The target is the F-box only protein 41-like protein from Dermacentor.

Target sequence: MLGKCWPELQVLCIGGRNLTLASLCCILRSCVNLSSFEIDRGRDIDEGSAAVLAEAGLQRIQQLYLTHTVISPGAVMILHGGCPRLKNISVVLHRRDFDSSSAFSNFVAGFRALQQTAPFDTFVRLGFTDEQEYLAEEKK

Starting minibinder: MELRIRIYIDDYGEIEIEIDGREFEIRLSVKKSEVEKILRELEKIFPDEEFREVLEILRELLKILLKESS

Predicted structure:
């Protein structure tokens, strides 16, 4: 696996709660022509993880999908600065992806604050599988 | 042509596999214990050189997923 390249792979979705950052990086380094990458049920992405993933291969892709995978506002800023080909990030979550109601509320507030700035209002899209809960929380 | 792969371990510990190529589409739910058997059956069904390369990618991705899930 190490040192192998998979130039024919253009779209990859991979996931699982135990998938490590090291394994993600190894996969990204093999996918030299990847245009779209999705992490499904991944570990939370913070600033450090974002920087490592950008170097490993996210700097080459055009579209990132994060499904059931939480990303911090700071990590979004890292990807915006480090991934010049990335058109946008699509984040789709469910309330169950958060450890608590306060974690969910803080995330929504922080992410909305990020989206109020000009470079991020179109760079990151946030959706929820239960939009009714999201809209109720947003009104708070 | 665009090769697209979706692969993950579901909540029951089974591996969900979706592969879309130019002229083929594969959808499987596989027990961890059956992975090698299924890969051998796919090689028999799809002997094409192009598909064999896809199976090599699938095999490497499965190695990573099975290692991480132990």
């Amino acid at each position: 696996m190490l040192g192998k390249c998979w130039p024919e792979l253009q779209v990859l979705c991979i996931g699982g709660r135990n998938l490590t950052l090291a394994s993600l990086c190894c996969i990204l380094r093999s996918c030299v022509n990847l245009s779209s990458f999705e992490i499904d049920r991944g570990r939370d992405i913070d600033e450090g993880s974002a920087a490592v993933l950008a170097e490993a291969g996210l700097q080459r892709i055009q579209q990132l999908y994060l499904t059931h995978t939480v990303i911090s506002p700071g990590a979004v800023m890292i990807l915006h600065g480090g991934c010049p080909r990335l058109k946008n990030i699509s984040v789709v979550l469910h309330r169950r992806d958060f450890d608590s109601s306060s974690a969910f509320s803080n995330f929504v507030a922080g992410f909305r604050a990020l989206q109020q700035t000009a470079p991020f209002d179109t760079f990151v899209r946030l959706g929820f599988t239960d939009e009714q809960e999201y809209l109720a929380e947003e009104k708070k | 042509m665009e090769l697209r792969i979706r692969i993950y371990i579901d909540d029951y510990g089974e591996i969900e596999i979706e592969i879309d190529g130019r002229e083929f589409e594969i959808r499987l739910s596989v027990k961890k214990s059956e992975v090698e058997k299924i890969l051998r059956e796919l090689e028999k069904i799809f002997p094409d050189e192009e598909f064999r390369e896809v199976l090599e990618i699938l095999r490497e991705l499965l190695k990573i997923l099975l290692k991480e899930s132990s």

All the structures and binding outcomes here are computed predictions, not measurements.

## Candidate 1: L61G

Quick sanity check on the binder swap L61G: gain, loss, or wash?

Result: A large predicted loss, so the starting design remains the running best. Leu61, in the binder's second helix, rests against the target's Trp6 and Ile27. With glycine there, no reliable bound structure emerges. Glycine removes the hydrophobic side chain and tends to destabilize helices, and either effect could be responsible.

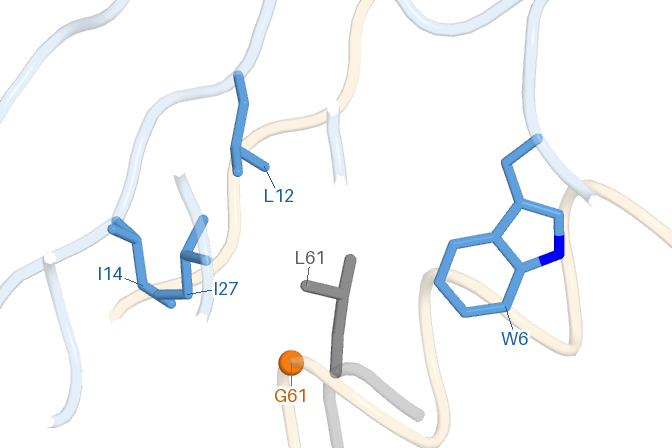
L61G, with the old side chain in gray, the new residue in orange, and target Trp6, Leu12, Ile14 and Ile27 in blue. Dashes in these pictures mark polar contacts in a single prediction; the text follows the consensus of the predictions, so the two can differ.

## Candidate 2: L3A and E68R

Is L3A with E68R an upgrade or a downgrade?

Result: A predicted downgrade. In the binder's first strand, Ala3 keeps the backbone hydrogen bonds to target Gln10 and Val11, but touches Trp6 and Glu8 instead of Leu9. Binder loop residue Glu68 meets target Leu19 and hydrogen-bonds to Thr20 and Ser23, whereas arginine finds no lasting partner. Either swap could carry the cost.

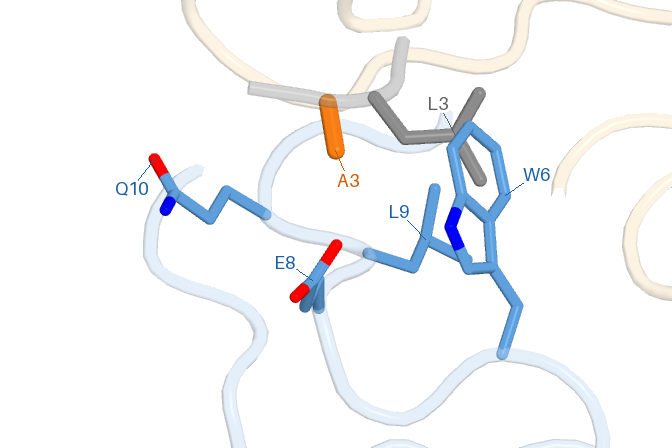
L3A beside target Trp6, Glu8, Leu9 and Gln10.

## Candidate 3: E2D

Is E2D predicted to strengthen or weaken binding?

Result: Neither; predicted binding stays about the same, and the binder keeps Glu2. Both acidic side chains touch target Gln10 from just before the first strand, so the shorter reach seems unimportant. An added backbone hydrogen bond between binder Glu68 and target Asn18 brings no evident benefit.

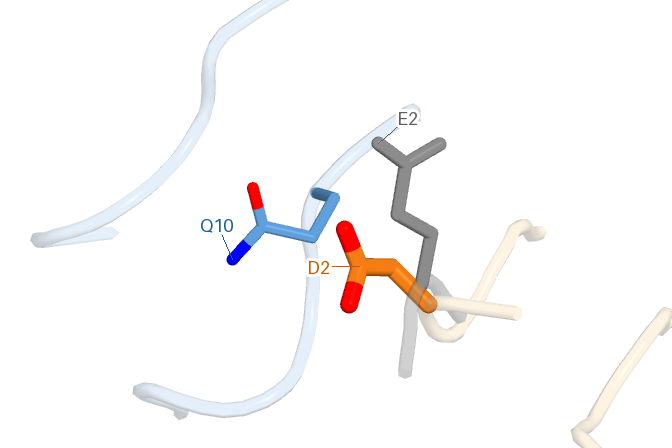
E2D next to target Gln10.

## Candidate 4: E68N

Would E68N tighten or loosen the grip on the target?

Result: Loosen it, according to the prediction. The shorter, neutral asparagine hydrogen-bonds to the backbone of target Asn18, giving up glutamate's contacts with Leu19, Thr20 and Ser23. Binder Ile64 also loses target Met1. In this design, the new bond apparently does not make up for those changes.

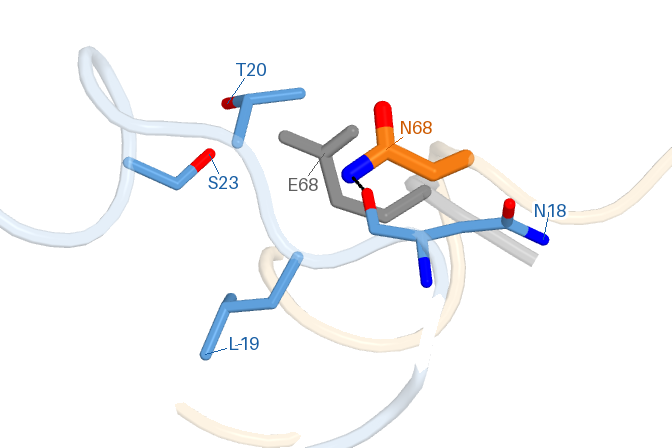
E68N among target Asn18, Leu19, Thr20 and Ser23.

## Candidate 5: L3Y and E60P

Should L3Y with E60P bind worse than the running best?

Result: Yes, it is predicted to bind far worse. Binder Leu3 normally touches target Leu9, and binder Glu60 lies against target Trp6. The variant cannot be placed on the target with confidence, so its contacts are unknown. Proline may disrupt the second helix, or tyrosine may crowd the strand's interface.

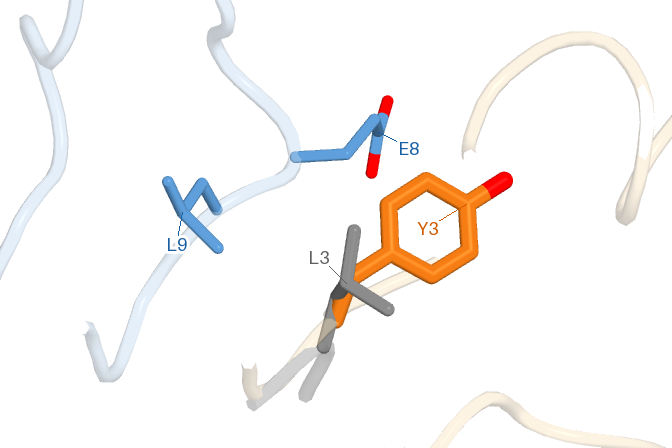
L3Y near target Glu8 and Leu9.

## Candidate 6: L3Q

A quick check on L3Q: gain, loss, or wash?

Result: A predicted loss. Glutamine preserves the strand's backbone hydrogen bonds but trades target Leu9 for Trp6. Binder Glu2, Leu61 and Ile64 also lose touch with target Gln10, Trp6 and Met1, respectively. Backbone pairing seems to be only part of this position's job, with leucine's hydrophobic fit supplying the rest.

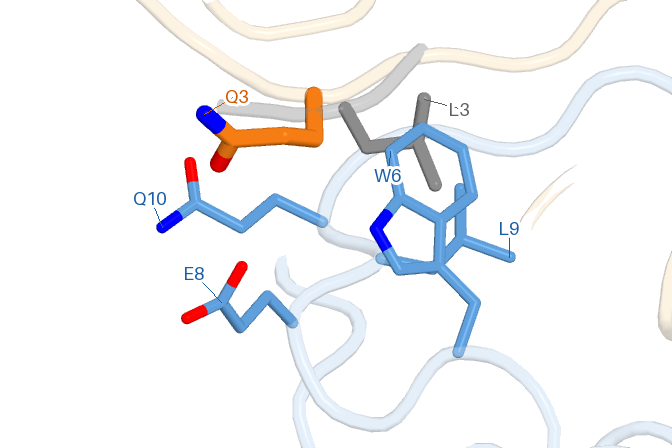
L3Q with target Trp6, Glu8, Leu9 and Gln10.

## Candidate 7: R6K and E68Y

For binding, is R6K plus E68Y an upgrade or a downgrade?

Result: A computed downgrade. Arg6, in the binder's first strand, forms salt bridges with target Glu38 and Asp40. Lysine keeps only the Asp40 bridge and sits near the target's positive Arg41. Binder Tyr68 leans on target Ala22 and Ser23 without glutamate's hydrogen bonds. The lost polar contacts may outweigh some new packing elsewhere, though neither swap can be singled out.

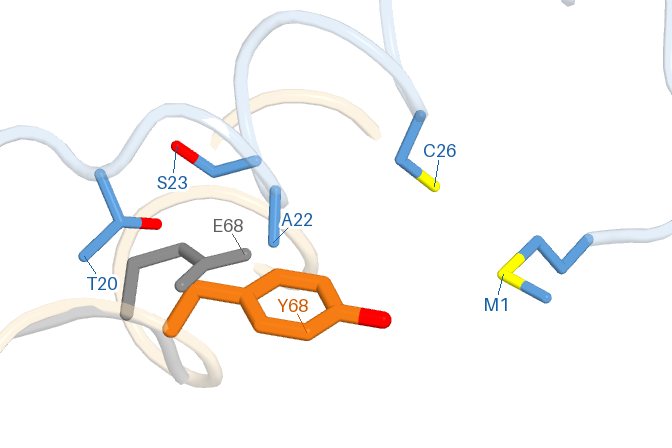
E68Y near target Thr20, Ala22 and Ser23, with the old binder overlaid on the new pose.

## Candidate 8: E53R

Is E53R expected to strengthen or weaken binding?

Result: It is predicted to strengthen binding, and this becomes the running best. Glu53, in the binder's second helix, puts a negative charge beside the target's negative Glu8. Arginine instead forms a salt bridge with Glu8 and hydrogen-bonds to the backbone of target Cys5. Turning repulsion into attraction probably explains the gain.

Other contacts shift too: the salt bridge to target Lys4 passes from binder Glu56 to Glu60, and binder Arg6 loses its bridge to target Glu38.

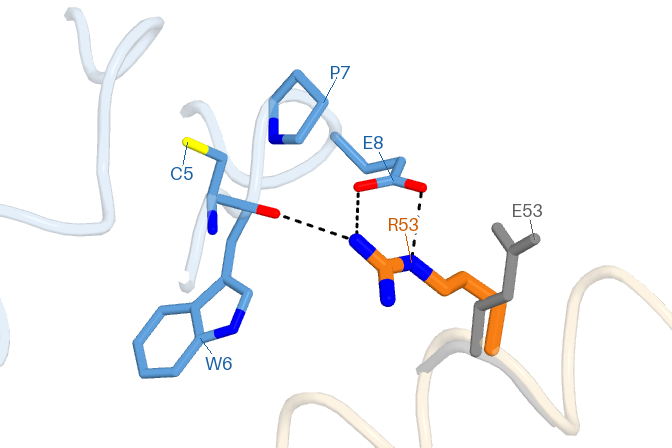
E53R beside target Cys5, Trp6, Pro7 and Glu8.

## Candidate 9: Y8F and E68F

Would adding Y8F and E68F tighten or loosen the grip?

Result: Tighten it, in the prediction, so both swaps join E53R in the running best. Tyr8, in the binder's first strand, touches target Gly15, Gly16 and Arg41. Phenylalanine keeps those neighbors and adds Asp40, perhaps because the ring settles better without its hydroxyl.

Binder Glu68, by now contacting only target Thr20, gives way to a phenylalanine with no consistent partner. The contacts point toward Phe8, but the paired swaps leave the credit unresolved.

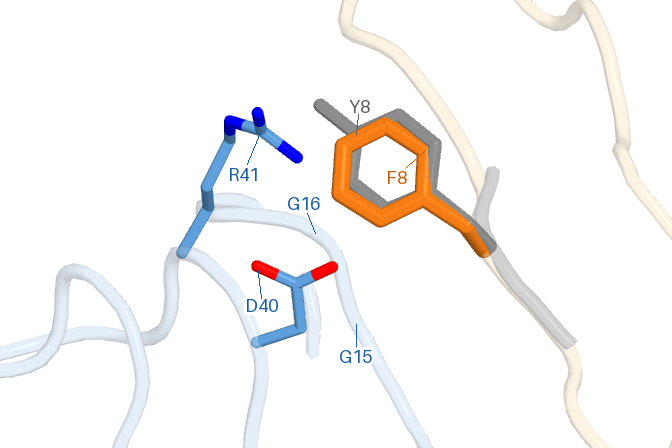
Y8F among target Gly15, Gly16, Asp40 and Arg41.

## Candidate 10: R6K and D48K

Should we expect R6K with D48K to bind worse than the running best?

Result: Yes, predicted binding is worse. Binder Lys6 still touches target Cys13 but lacks arginine's salt bridge to Asp40. Binder loop position 48 makes no lasting target contact with either side chain. Arginine's longer reach and broad charged tip may suit position 6 better, although an indirect effect of D48K remains possible.

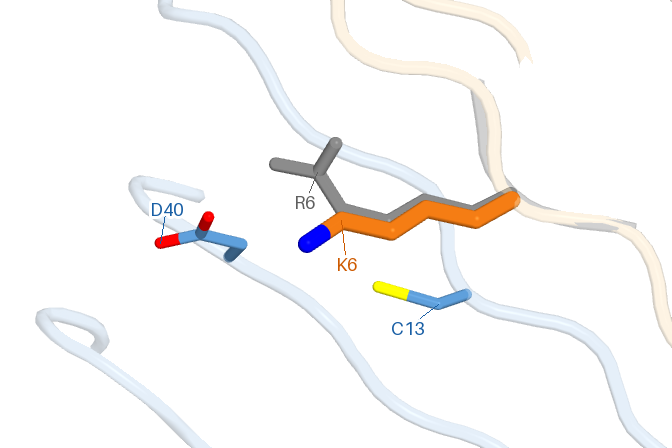
R6K next to target Cys13 and Asp40.

## Candidate 11: I5V and E60F

I5V together with E60F: gain, loss, or wash?

Result: A large predicted loss. In the binder's strand, the smaller Val5 retains isoleucine's backbone bonds and its contacts with target Leu9 and Leu12. In the helix, Phe60 gives up the salt bridge to target Lys4, keeps Trp6, and reaches Cys26, Ile27 and Ser30.

Meanwhile, binder Leu61 loses target Trp6 and binder Leu65 loses target Ile27. The bulky ring may disturb the helix's fit, though valine could contribute to the loss too.

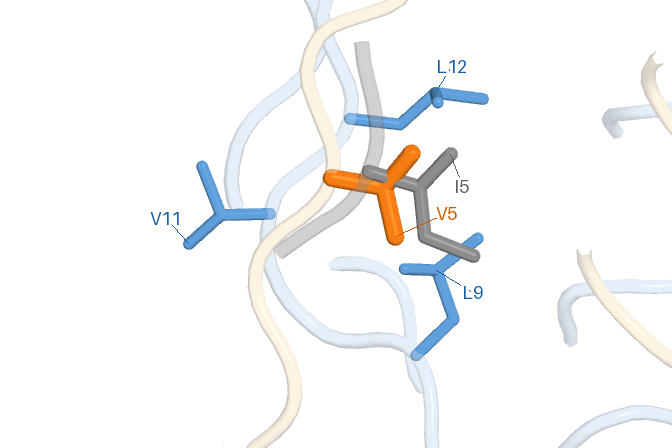
I5V against target Leu9, Val11 and Leu12.

## Candidate 12: V54Y

Is V54Y an upgrade or a downgrade for binding?

Result: A modelled downgrade. Val54, in the binder's second helix, has no regular contact with the target, while tyrosine reaches target Glu8. That added contact does not explain the decline; the larger ring may simply be hard to accommodate.

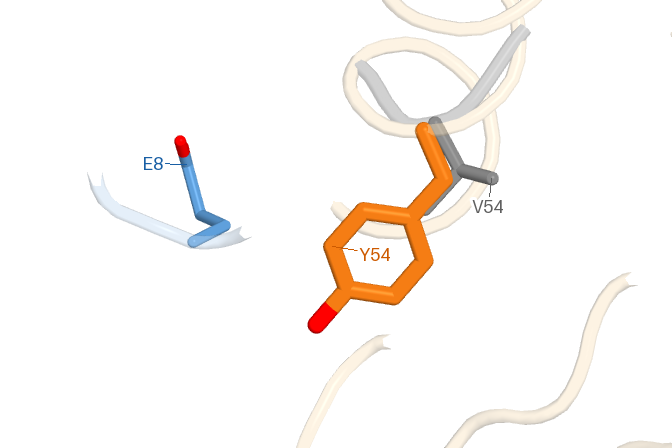
V54Y beside target Glu8.

## Candidate 13: I9L and L61Y

Are I9L and L61Y together predicted to strengthen or weaken binding?

Result: They are predicted to weaken it greatly. In the running best, strand residue Ile9 shares a backbone hydrogen bond with target Gly15, and binder Leu61 nestles among target Trp6, Leu12 and Ile27. The variant yields no trustworthy complex. Tyrosine may be too large for leucine's niche, but I9L could also play a part.

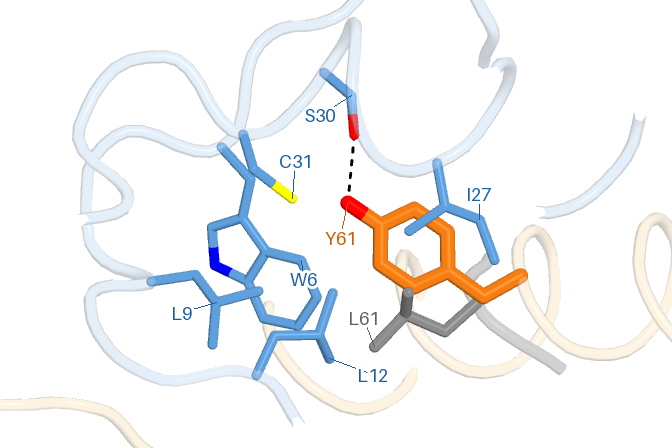
L61Y amid target residues including Trp6, Leu12 and Ile27.

## Candidate 14: E2I

Would E2I tighten or loosen the binder's hold?

Result: Likely neither; predicted binding is about the same, and Glu2 stays. Isoleucine touches target Gln10 just as glutamate does, while binder Leu61 loses target Leu12 at no clear cost. With acidic and hydrophobic residues faring alike, binder position 2 looks tolerant.

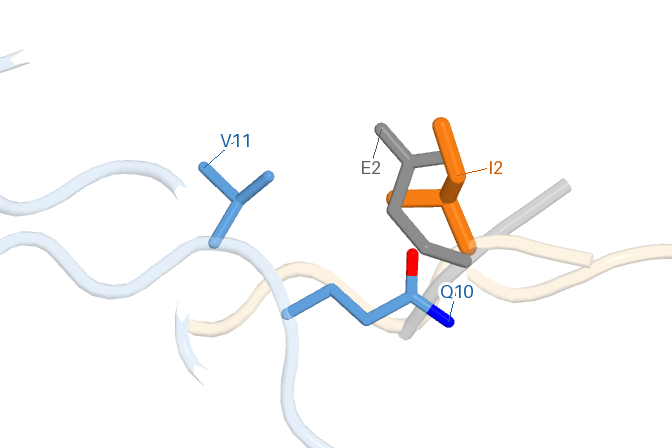
E2I near target Gln10 and Val11.

## Candidate 15: R53E

Should the R53E variant bind worse than the running best?

Result: Yes, far worse in the prediction. Restoring glutamate removes the salt bridge to target Glu8 and the hydrogen bond to target Cys5, and puts like charges together again. A new contact between binder Phe68 and target Thr20 does not rescue it. The reversal supports the idea that charge matching matters here.

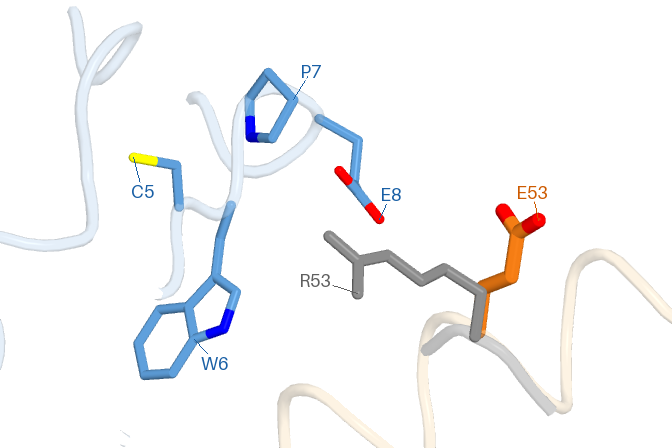
R53E with target Cys5, Trp6, Pro7 and Glu8.

## Candidate 16: R53S and L61N

Quick check on R53S plus L61N: gain, loss, or wash?

Result: A large computed loss. Binder Ser53 keeps none of arginine's contacts with target Cys5 and Glu8. Binder Asn61 still touches target Ile27, but exchanges Trp6 and Leu12 for hydrogen bonds to Ser30 and the Lys4 backbone, and neighboring helix contacts rearrange. Both swaps plausibly hurt, one by removing a charge pair and the other by putting a polar group in a hydrophobic patch.

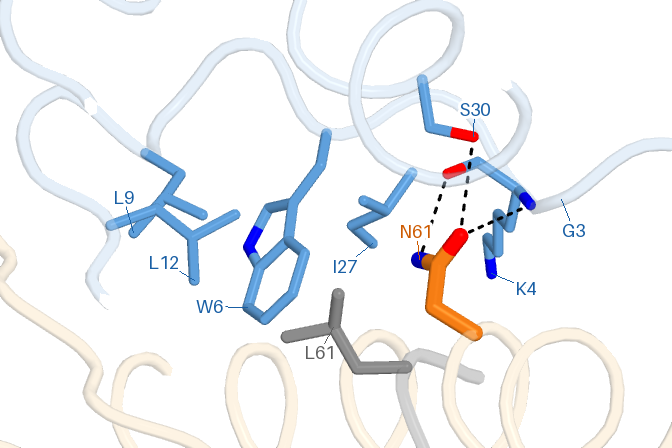
L61N among target residues including Lys4, Trp6, Leu12, Ile27 and Ser30.

## Candidate 17: R6P

For binding to the target, is R6P an upgrade or a downgrade?

Result: A steep predicted downgrade. Arginine lies against target Cys13 and bridges to Asp40, whereas proline only grazes Cys13 and Ile14. Binder Ile5 also loses target Leu12. Proline has a constrained backbone and no amide hydrogen, so it probably distorts the strand as well as removing the salt bridge.

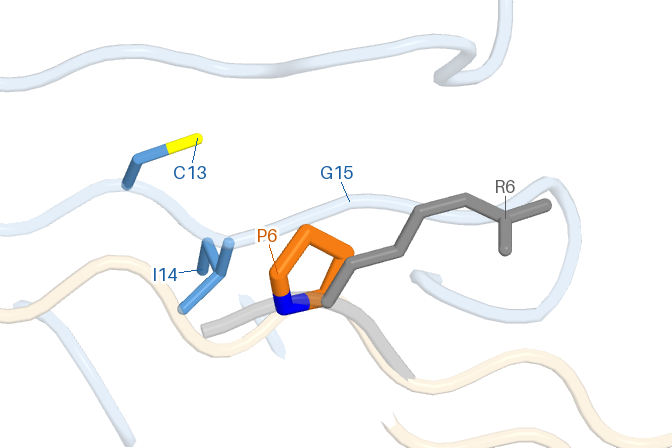
R6P near target Cys13, Ile14 and Gly15, with the old binder overlaid on the new pose.

## The design carried forward

The overall best is candidate 9, which carries Y8F, E53R and E68F. It is predicted to bind far better than the starting design, with a confidently modelled interface.

Final sequence: MELRIRIFIDDYGEIEIEIDGREFEIRLSVKKSEVEKILRELEKIFPDEEFRRVLEILRELLKILLKFSS

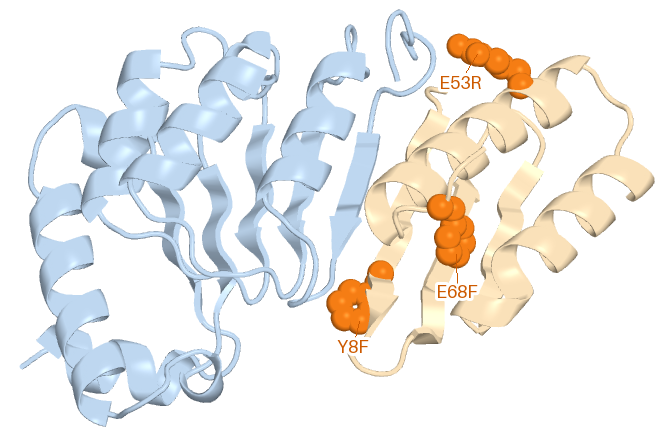
The whole final complex, with the target in pale blue, the binder in pale orange, and side chains changed from the start as orange spheres.

## What this target wants

The predictions favor a binder strand whose backbone, at positions 3, 5, 7 and 9, pairs with the target from Gln10 to Gly15. Its hydrophobic Leu3, Ile5 and Ile7 cover target Leu9, Leu12 and Ile14. Arginine appears best suited to binder position 6, opposite target Asp40. Phenylalanine fits position 8, although its benefit is seen only alongside E68F.

On the binder's second helix, the predictions favor a positive Arg53 facing target Glu8, and a leucine-sized hydrophobic side chain at 61 against target Trp6 and Ile27. Binder Ile57, Ile64 and Leu65 extend that hydrophobic face, while Glu60 pairs with target Lys4. Binder position 2 tolerates change, and position 68 gives mixed results, with no lasting target contact in the best design.

The predictions argue against a negative charge at binder position 53, glycine at 61, glutamine at 3, tyrosine at 54 and proline in the pairing strand. Paired swaps also suggest, less firmly, avoiding proline or a bulky ring at 60 and polar or oversized side chains at 61.